# Designing a nanobody against an excisionase family DNA binding domain

The target was a DNA binding domain-containing protein of the excisionase family, from Acidimicrobiaceae.

Target sequence: MPKDTNTTKYLLSVEEAAILLGIDRSTAYRSITDGTFPVRVLTIGRRKKVSRAALMRVLNGETPAVAS

Starting nanobody, numbered sequentially along the chain: QVQLVESGGGVVQPGRSLRLSCAASGSNFRLIVMGWYRQAPGKQRELVASISTAGIFRNYADSVKGRFTISRDNSKNTMYLQMNSLKPEDTAVYYCYARSIFPSPSNPGAPNDYWGQGTQVTVSS

In silico complex, binder last:
């Protein structure tokens, strides 16, 4: 069954996000548990996912500007 | 807790260079991104450049591309901004910015974002 019909990956696993953030897996999961992960974490079925776009805004140095 | 200390600001003539430094210190922190913002009088604070902790991603404002270079020394938790070919429009207070993955104290709503005190850069004849 082809699973790759989506040519743009909008959602990342926690492990994928941790690689981009430059942190290890255990640190990423601890941050999620503590409620301090830098972007919203979605639960889809049994999996946790994060928006690639939201993560890239953080990694590009964008602040949560609306809180200004 | 993260403390950010900037240095390297000053007054220089147009066309000259400056190198800003920002040292991050404290306990129980892990930074995921660092960057430089600047604010000129009467203007909103704007992102100048950023670098992710892994060094994979660097981002620059269009107005500084090709002139400014951001770099980071992970072993010292220190970030640098090399500012070449400075122009009068680069005059601003430059602020170090960082975000940590670790929670601040267990105060809900406490931001994981940290800011330095700012260092003045003045480019004038």
């Amino acid at each position: 069954m082809p699973k790759d019909t989506n040519t743009t990956k909008y959602l990342l696993s926690v492990e994928e996000a941790a690689i981009l953030l430059g942190i290890d897996r255990s640190t990423a999961y601890r941050s999620i548990t503590d409620g301090t992960f830098p972007v919203r974490v979605l639960t889809i079925g049994r999996r946790k996912k994060v928006s690639r776009a939201a993560l890239m805004r953080v990694l590009n140095g964008e602040t949560p500007a609306v809180a200004s | 807790q993260v403390q950010l200390v900037e240095s390297g600001g000053g007054v220089v003539q147009p066309g000259r260079s400056l190198r800003l430094s920002c040292a991050a210190s404290g306990s129980n922190f892990r930074l995921i991104v660092m960057g430089w913002y600047r604010q000129a009088p009467g203007k909103q604070r704007e992102l100048v450049a950023s670098i992710s902790t892994a060094g994979i991603f660097r981002n620059y404002a269009d107005s500084v591309k090709g002139r400014f270079t951001i770099s980071r020394d992970n072993s010292k938790n220190t970030m640098y901004l090399q500012m070449n070919s400075l122009k009068p429009e680069d005059t601003a207070v430059y602020y170090c910015y960082a975000r940590s993955i670790f929670p601040s104290p267990s105060n809900p709503g406490a931001p994981n974002d940290y800011w330095g005190q700012g260092t003045q850069v003045t480019v004038s004849s």

All structures and outcomes here were computed by a structure prediction model rather than measured, and real binding may differ.

## Step 1

The binder first received V33P/S52A/D113R. All three original residues lay at the fringe of contact: V33 near target V58, L59 and G61, S52 near target L59, and D113 near target T63 and P64.

The result was a large predicted loss, and the starting nanobody remained the working design. The variant could not be placed reliably on the target. Such light contacts hardly explain this, although proline, which lacks a backbone NH, may have disturbed the end of CDR1.

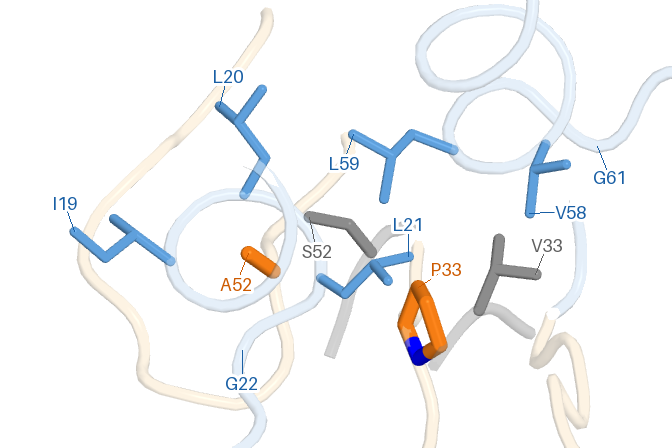
V33P and S52A near target L20, L21, V58 and L59, with old side chains in gray, new ones in orange and target residues in blue. Only one of the repeated predictions is pictured each time, with dashes for its possible hydrogen bonds; the text follows the consensus of the predictions, so the two can differ.

## Step 2

S50G/F57G/I101R altered CDR2 and CDR3. Binder S50 had hydrogen-bonded to the backbone of target N60, and F57 had rested against target L20, M56 and L59. Binder I101 had packed against target I23, S31 and P38, with its backbone bonded to T36.

A large predicted loss followed, with no dependable binding position. The glycines removed a hydroxyl and an aromatic ring, while arginine brought charge to a mostly nonpolar patch. Any of these could have been responsible.

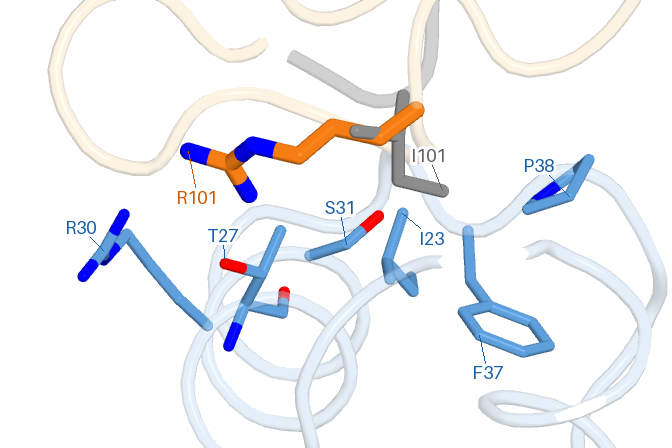
I101R near target I23, S31 and P38, with the designs superimposed.

## Step 3

Next came R30N/I32L/F57Y/R99N. In CDR1, binder R30 had touched target I23 and hydrogen-bonded to T27, while I32 had packed against target L21 and P38. Binder F57 covered target L20, M56 and L59, and R99 grazed target P38, V58 and P64.

This too gave a large predicted loss and no credible complex. Asparagine has much less reach than arginine, and leucine branches differently from isoleucine, but the effects could not be separated.

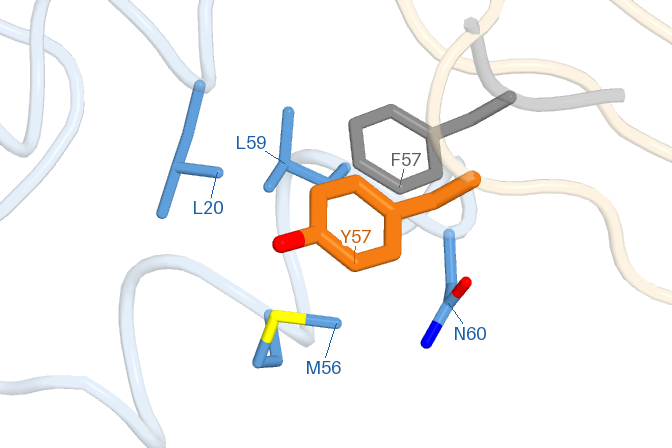
F57Y beside target L20, M56, L59 and N60.

## Step 4

I32L/F57Y/A110E/D113H again changed the binder residues lying against target L21 and P38 (I32) and target L20, M56 and L59 (F57). In CDR3, A110 had no consistent contact, and D113 only brushed target T63 and P64.

The predicted loss was large, and the binding position was again uncertain. Both arginines had been kept this time, so suspicion fell on the shared I32L/F57Y pair.

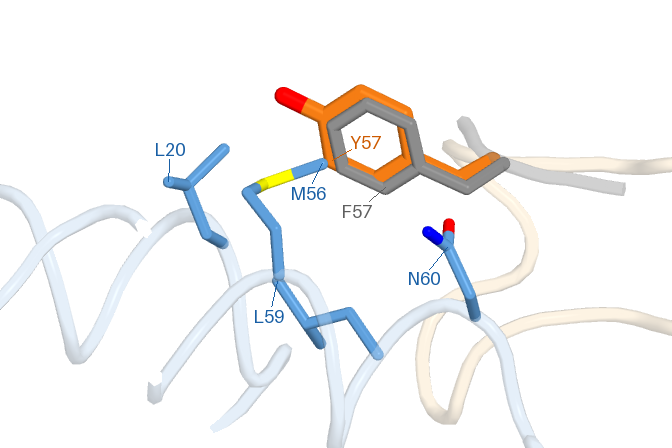
F57Y with target L20, M56, L59 and N60.

## Step 5

In R30E/A54L/F57L/D113G, the binder gave up R30, which met target I23 and T27, and the F57 ring over target L20, M56 and L59. Binder A54 had barely reached target G22, and D113 had barely reached target T63 and P64.

The set brought a large predicted loss, leaving the complex unresolved. Charge reversal at position 30 or a smaller nonpolar surface at 57 might account for it.

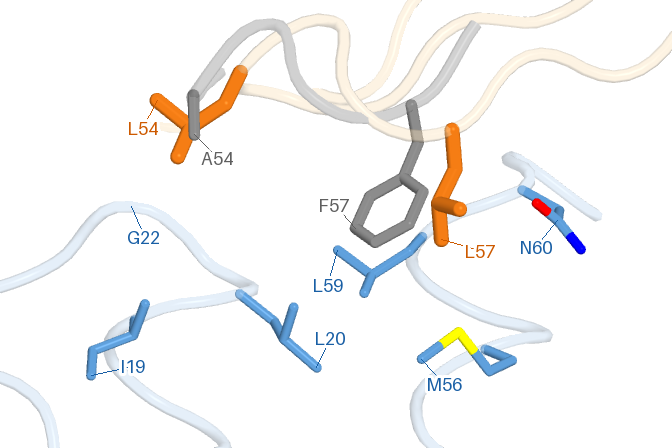
F57L and A54L near target L20, G22, M56 and L59.

## Step 6

R30F/N59F/Y97R/F102Y replaced several contacting residues. Binder R30 had hydrogen-bonded to target T27, on which binder F102 also rested. Binder N59 had bonded to the backbone of target N60, and Y97 had lain against target G61 and T63.

Another large predicted loss resulted, without a trustworthy placement. Phenylalanine cannot supply the side-chain hydrogen bonds of arginine or asparagine, which may have mattered, as may the charge introduced at 97.

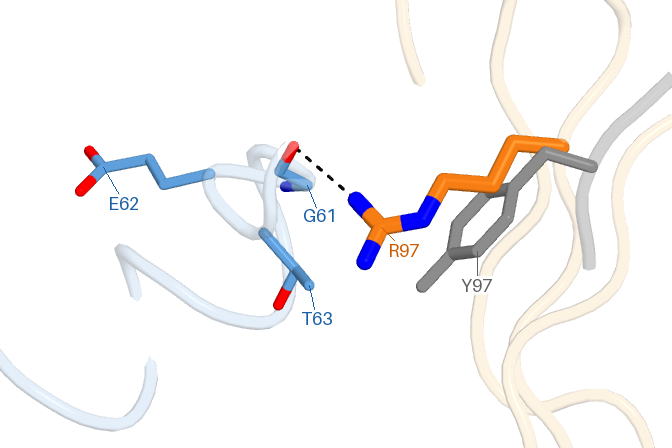
Y97R beside target G61, E62 and T63.

## Step 7

I32L/F57Y/P103R combined the earlier pair with a CDR3 substitution. Binder I32 had contacted target L21 and P38, F57 had contacted target L20, M56 and L59, and P103 had packed against target T36.

Once more the predicted loss was large and no reliable complex emerged. I32L/F57Y had now accompanied three losses, although neither substitution had been tried without the other.

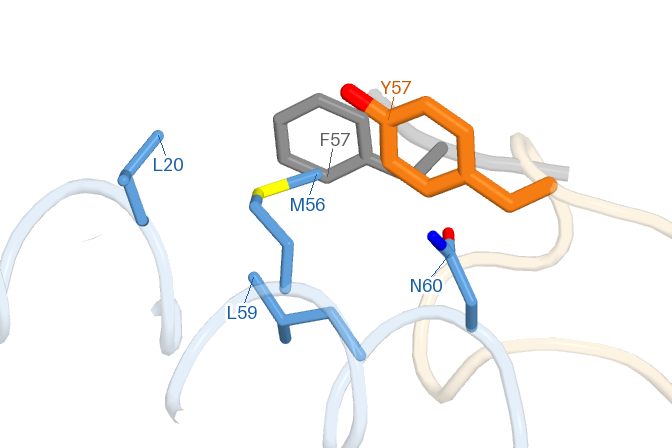
F57Y next to target L20, M56, L59 and N60.

## Step 8

The binder then received A54K/P103R/D113L. Its P103 had rested on target T36, whereas A54 only skimmed target G22 and D113 skimmed target T63 and P64.

This produced a predicted gain and became the working design. Binder K54 packed against target G22, and L113 against target G61. Binder R103 still lay on target T36, but now also formed a backbone-to-backbone hydrogen bond with it and bonded to the backbone of target F37. Replacing proline frees a backbone NH, which plausibly helped the two loops pair.

The nanobody also shifted on the target. Its Y37, L47 and S50 made new contacts with target N60, while its R30 left target I23 and its I32 left target L21 and P38. No single substitution could be credited, but P103R was evidently tolerable without I32L/F57Y.

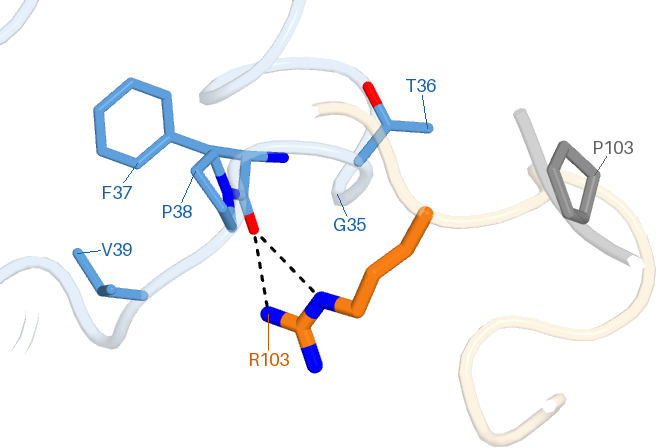
P103R beside target T36, F37 and P38, with the designs superimposed.

## Step 9

F57Y/Y97F added a hydroxyl to one ring and removed it from another. In the shifted arrangement, binder F57 packed only against target L20. Binder Y97 lay on target N60 and G61 and hydrogen-bonded to the backbone of L59, N60 and G61.

The exchange gave a predicted gain and was carried forward. Binder Y57 covered target L20, M56 and L59 and hydrogen-bonded to N60, while F97 kept its packing without the hydroxyl. Binder S52 gained a bond to the backbone of target L20, T53 lost its backbone pairing with target L21, and I101 moved from target I23 to L21.

Tyrosine seemed to suit a nonpolar patch with a polar rim. Its presence in earlier losses now pointed toward I32L, although the binder's position had also changed since then.

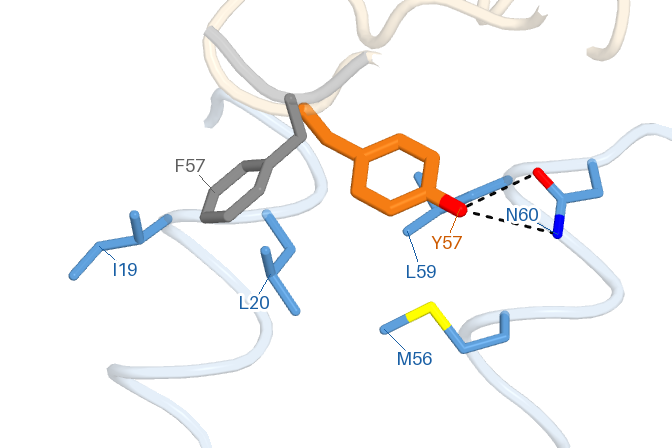
F57Y among target L20, M56, L59 and N60.

## Step 10

Y57D/I101V/F102L made three side chains smaller. Binder Y57 had spanned target L20, M56, L59 and N60, I101 had touched target L21, and F102 had spread over target I23, T27, S31 and T36.

The variant showed a large predicted loss and was set aside. Binder D57 retained only target L20, while V101 and L102 made glancing contacts. Hydrogen bonds from binder S52, N59 and R99 also disappeared. Removing two broad rings, and putting a charge beside nonpolar residues, probably loosened the interface.

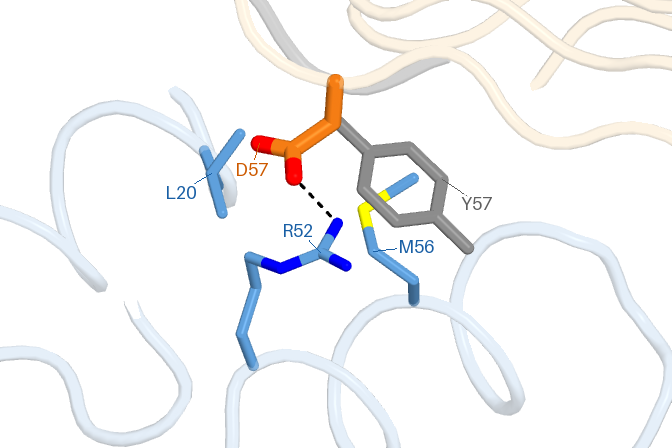
Y57D near target L20, R52 and M56, with the designs superimposed.

## Step 11

I56T/G109N changed binder I56, which packed against target I19, and G109, which had no lasting contact.

The prediction was essentially unchanged, so the working design stayed. Binder T56 hydrogen-bonded to the backbone of target I19, T53 regained its backbone pairing with target L21, and N109 stayed clear. The new polar contacts apparently offset the lost packing.

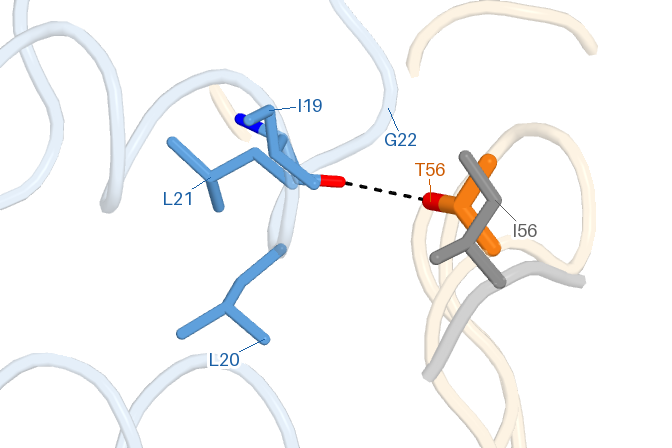
I56T beside target I19, L20, L21 and G22.

## Step 12

L31Y/V33I/T53P/I101V touched all three CDRs. Binder L31 had grazed target I23, V33 had packed against target L59, T53 had hydrogen-bonded to the backbone of target L21 and G22, and I101 had rested on target L21.

A predicted gain made this the working design. Binder Y31 packed against target I23, I33 reached both target V58 and L59, P53 lay on target L21, and V101 fitted against target L21 and P38. Binder S50 added a bond to the backbone of target L59.

Closer nonpolar packing across the group probably outweighed the lost T53 bonds. The result also suggested that I101V had not been the main difficulty in step 10.

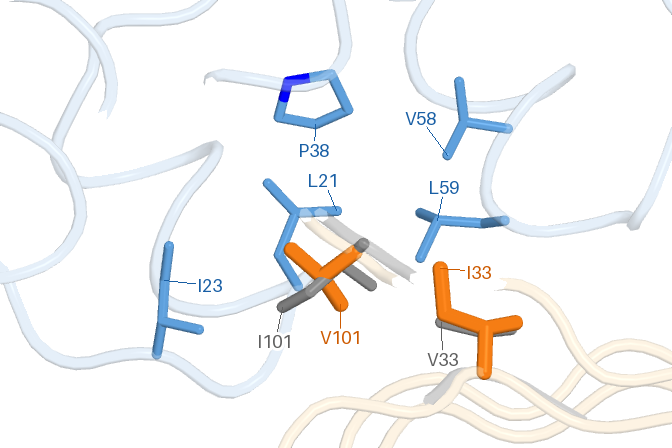
I101V and V33I near target L21, P38, V58 and L59.

## Step 13

F97Q/F102L/L113T altered CDR3. Binder F97 had covered target N60 and G61, L113 had also met target G61, and F102 had covered target I23, T27, S31 and T36.

Here the predicted loss was large. Binder Q97 and T113 made no persistent contact, and L102 merely brushed its neighbors. Binder Y37, L47 and S50 lost contacts with target N60, which new contacts between binder Y31 and target T27 did not make up for. Glycine leaves its backbone exposed, so nonpolar groups may have covered target G61 better than these polar ones.

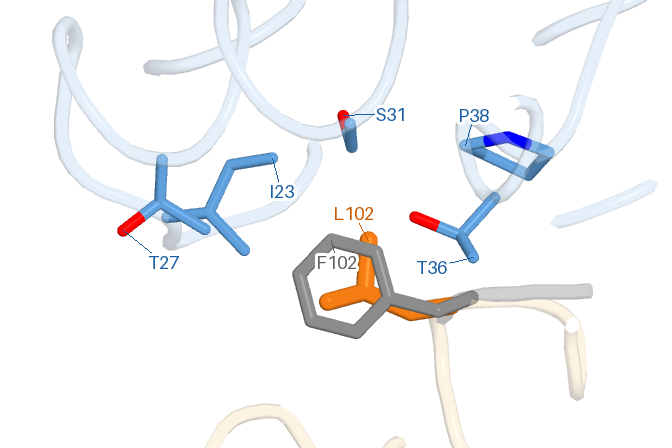
F102L near target I23, T27, S31 and T36.

## Step 14

The next set was P53F/K54H/F102S/R103I. Binder P53 and K54 had packed against target L21 and G22, respectively. Binder F102 had spanned target I23, T27, S31 and T36, and R103 had paired with the backbone of target T36 while packing against T36 and P38.

The outcome was a large predicted loss. The nanobody shifted, and all four new residues touched the target only lightly. Binder Y57 lost its bond to target N60, V101 left target L21, and P105 left target T36. Serine could hardly replace a phenyl ring, and the bulk at 53 may have added to the displacement.

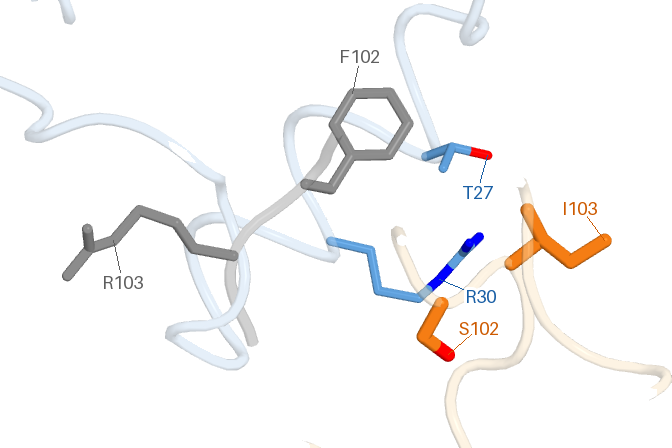
R103I and F102S near target T27 and R30, with the designs superimposed.

## Step 15

I33Y/R99Y/F102S/L113F added three rings and removed one. Binder I33 had packed against target V58 and L59, while R99 had lain on target V58 and hydrogen-bonded to the backbone of V58 and E62. Binder F102 had covered the patch around target T27, and L113 had covered target G61.

With a large predicted loss, the variant had no convincing position on the target. Crowding around target V58 was one plausible cause, and the missing ring at 102 was another.

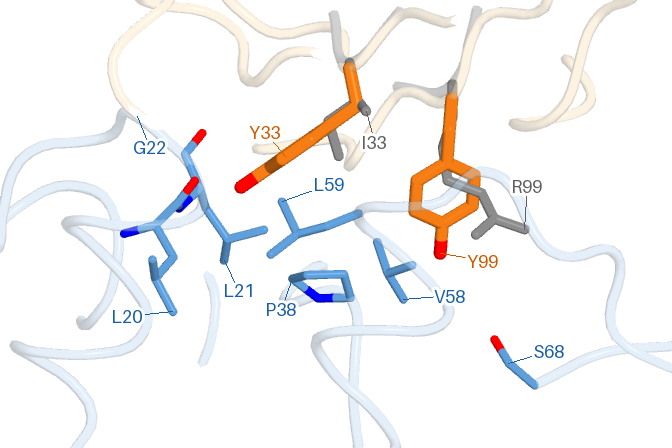
R99Y and I33Y near target L21, P38, V58 and L59, with the designs superimposed.

## Step 16

P53R/Y57R placed two arginines in CDR2. Binder P53 had rested on target L21, and Y57 had covered target L20, M56 and L59 while bonding to N60.

The pair led to a large predicted loss and an undetermined binding position. Long, charged side chains probably matched this leucine and methionine surface poorly, since burying a charge without a partner is costly.

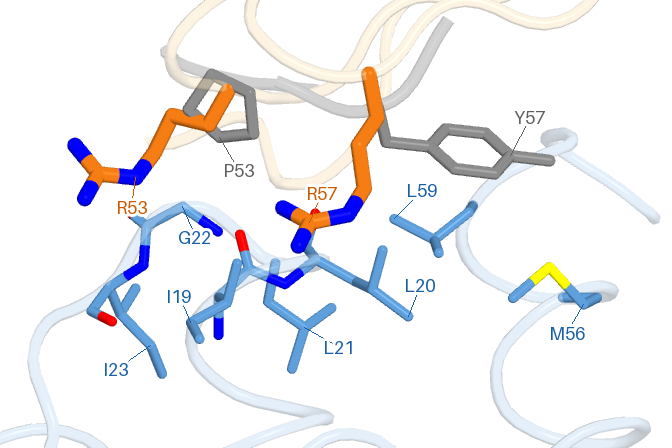
Y57R and P53R near target L20, L21, M56 and L59, with the designs superimposed.

## Step 17

I56T/R58I/G109N involved only one contacting residue, binder I56, which lay against target I19. Binder R58 and G109 had no regular partners.

There was no appreciable predicted change, and the substitutions were not kept. Binder T56 both packed against target I19 and bonded to its backbone, while I58 and N109 remained out of contact. Binder V101 lost its contact with target P38. As in step 11, threonine seemed an even trade for isoleucine.

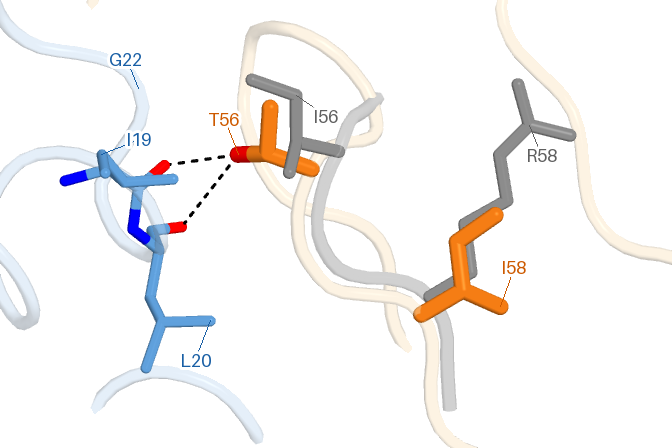
I56T beside target I19, L20 and G22.

## Step 18

S52Y/K54H/N59S/R103N followed. Binder S52 had lightly touched target L20 and L59, K54 had packed against target G22, N59 had hydrogen-bonded to target N60, and R103 had held target T36 and P38.

These substitutions caused a large predicted loss, and no binding position stood out. Tyrosine may have been too large for position 52, while the shorter side chains at 59 and 103 may have fallen short of their partners.

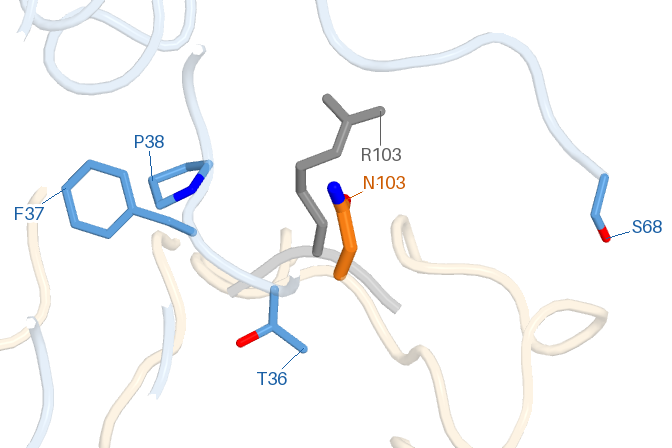
R103N near target T36, F37 and P38.

## Step 19

I33V/G109Q restored the starting valine at binder position 33, where isoleucine had packed against target V58 and L59. Binder G109 had no steady contact.

The result was a predicted loss, milder than the earlier ones, and the working design was retained. Binder V33 reached only target L59, and R99 lost its bond to the backbone of target V58. Because Q109 made no steady contact either, the likelier cause was the loss of isoleucine's extra carbon.

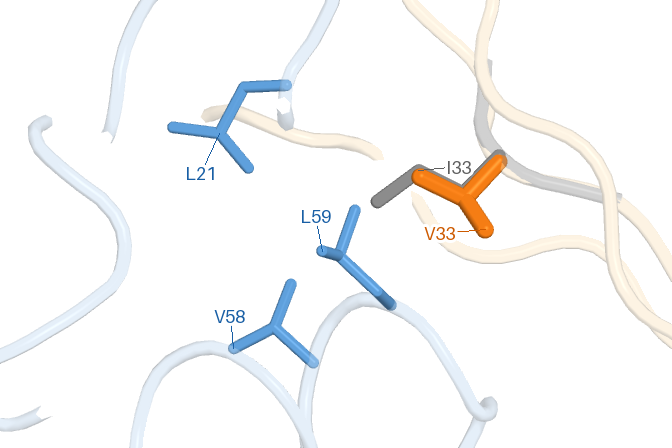
I33V beside target L21, V58 and L59.

## The final design

The best design was the one from step 12, which carried L31Y/V33I/T53P/A54K/F57Y/Y97F/I101V/P103R/D113L. It represented a large predicted gain over the start, and its interface was modelled with confidence.

Final sequence: QVQLVESGGGVVQPGRSLRLSCAASGSNFRYIIMGWYRQAPGKQRELVASISPKGIYRNYADSVKGRFTISRDNSKNTMYLQMNSLKPEDTAVYYCFARSVFRSPSNPGAPNLYWGQGTQVTVSS

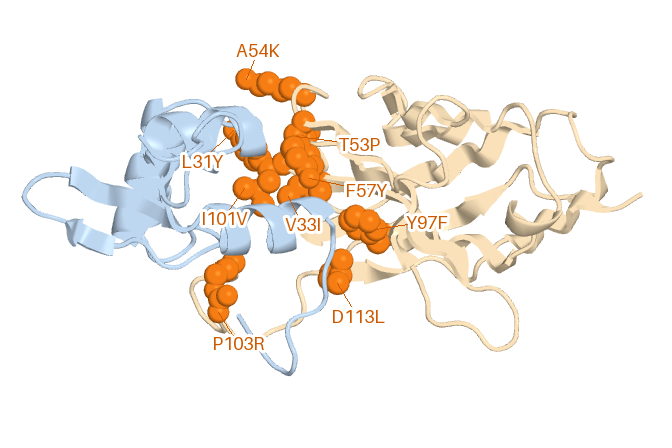
The final complex, with the target in pale blue, the binder in pale orange and side chains that differ from the start as orange spheres.

## What the target wanted from a binder

The predictions favored close nonpolar packing on the target's helices and adjoining loops, supported by hydrogen bonds. Target L20, M56 and L59 suited an aromatic ring at binder position 57, preferably a tyrosine able to reach target N60. Binder Y37, S50 and N59 also bonded to that asparagine. Target V58 and L59 favored isoleucine at binder position 33, alongside R99 bonding to the target backbone, and target G61 was covered by nonpolar F97 and L113.

Target L21 and P38 accommodated compact side chains, binder P53 and V101. Target I23, T27, S31 and T36 favored the broad ring of binder F102, with Y31 also on target I23 and R103 pairing with the backbone of target T36. Binder position 56 accepted isoleucine or threonine, and 58 and 109 appeared to offer little.

The predictions disfavored sets that put small or charged residues at binder position 57, removed the ring at 102, added bulk at 33, 52 or 53, or placed glutamine at 97 and threonine at 113. Because substitutions were always made in groups, these preferences remained inferences about individual positions.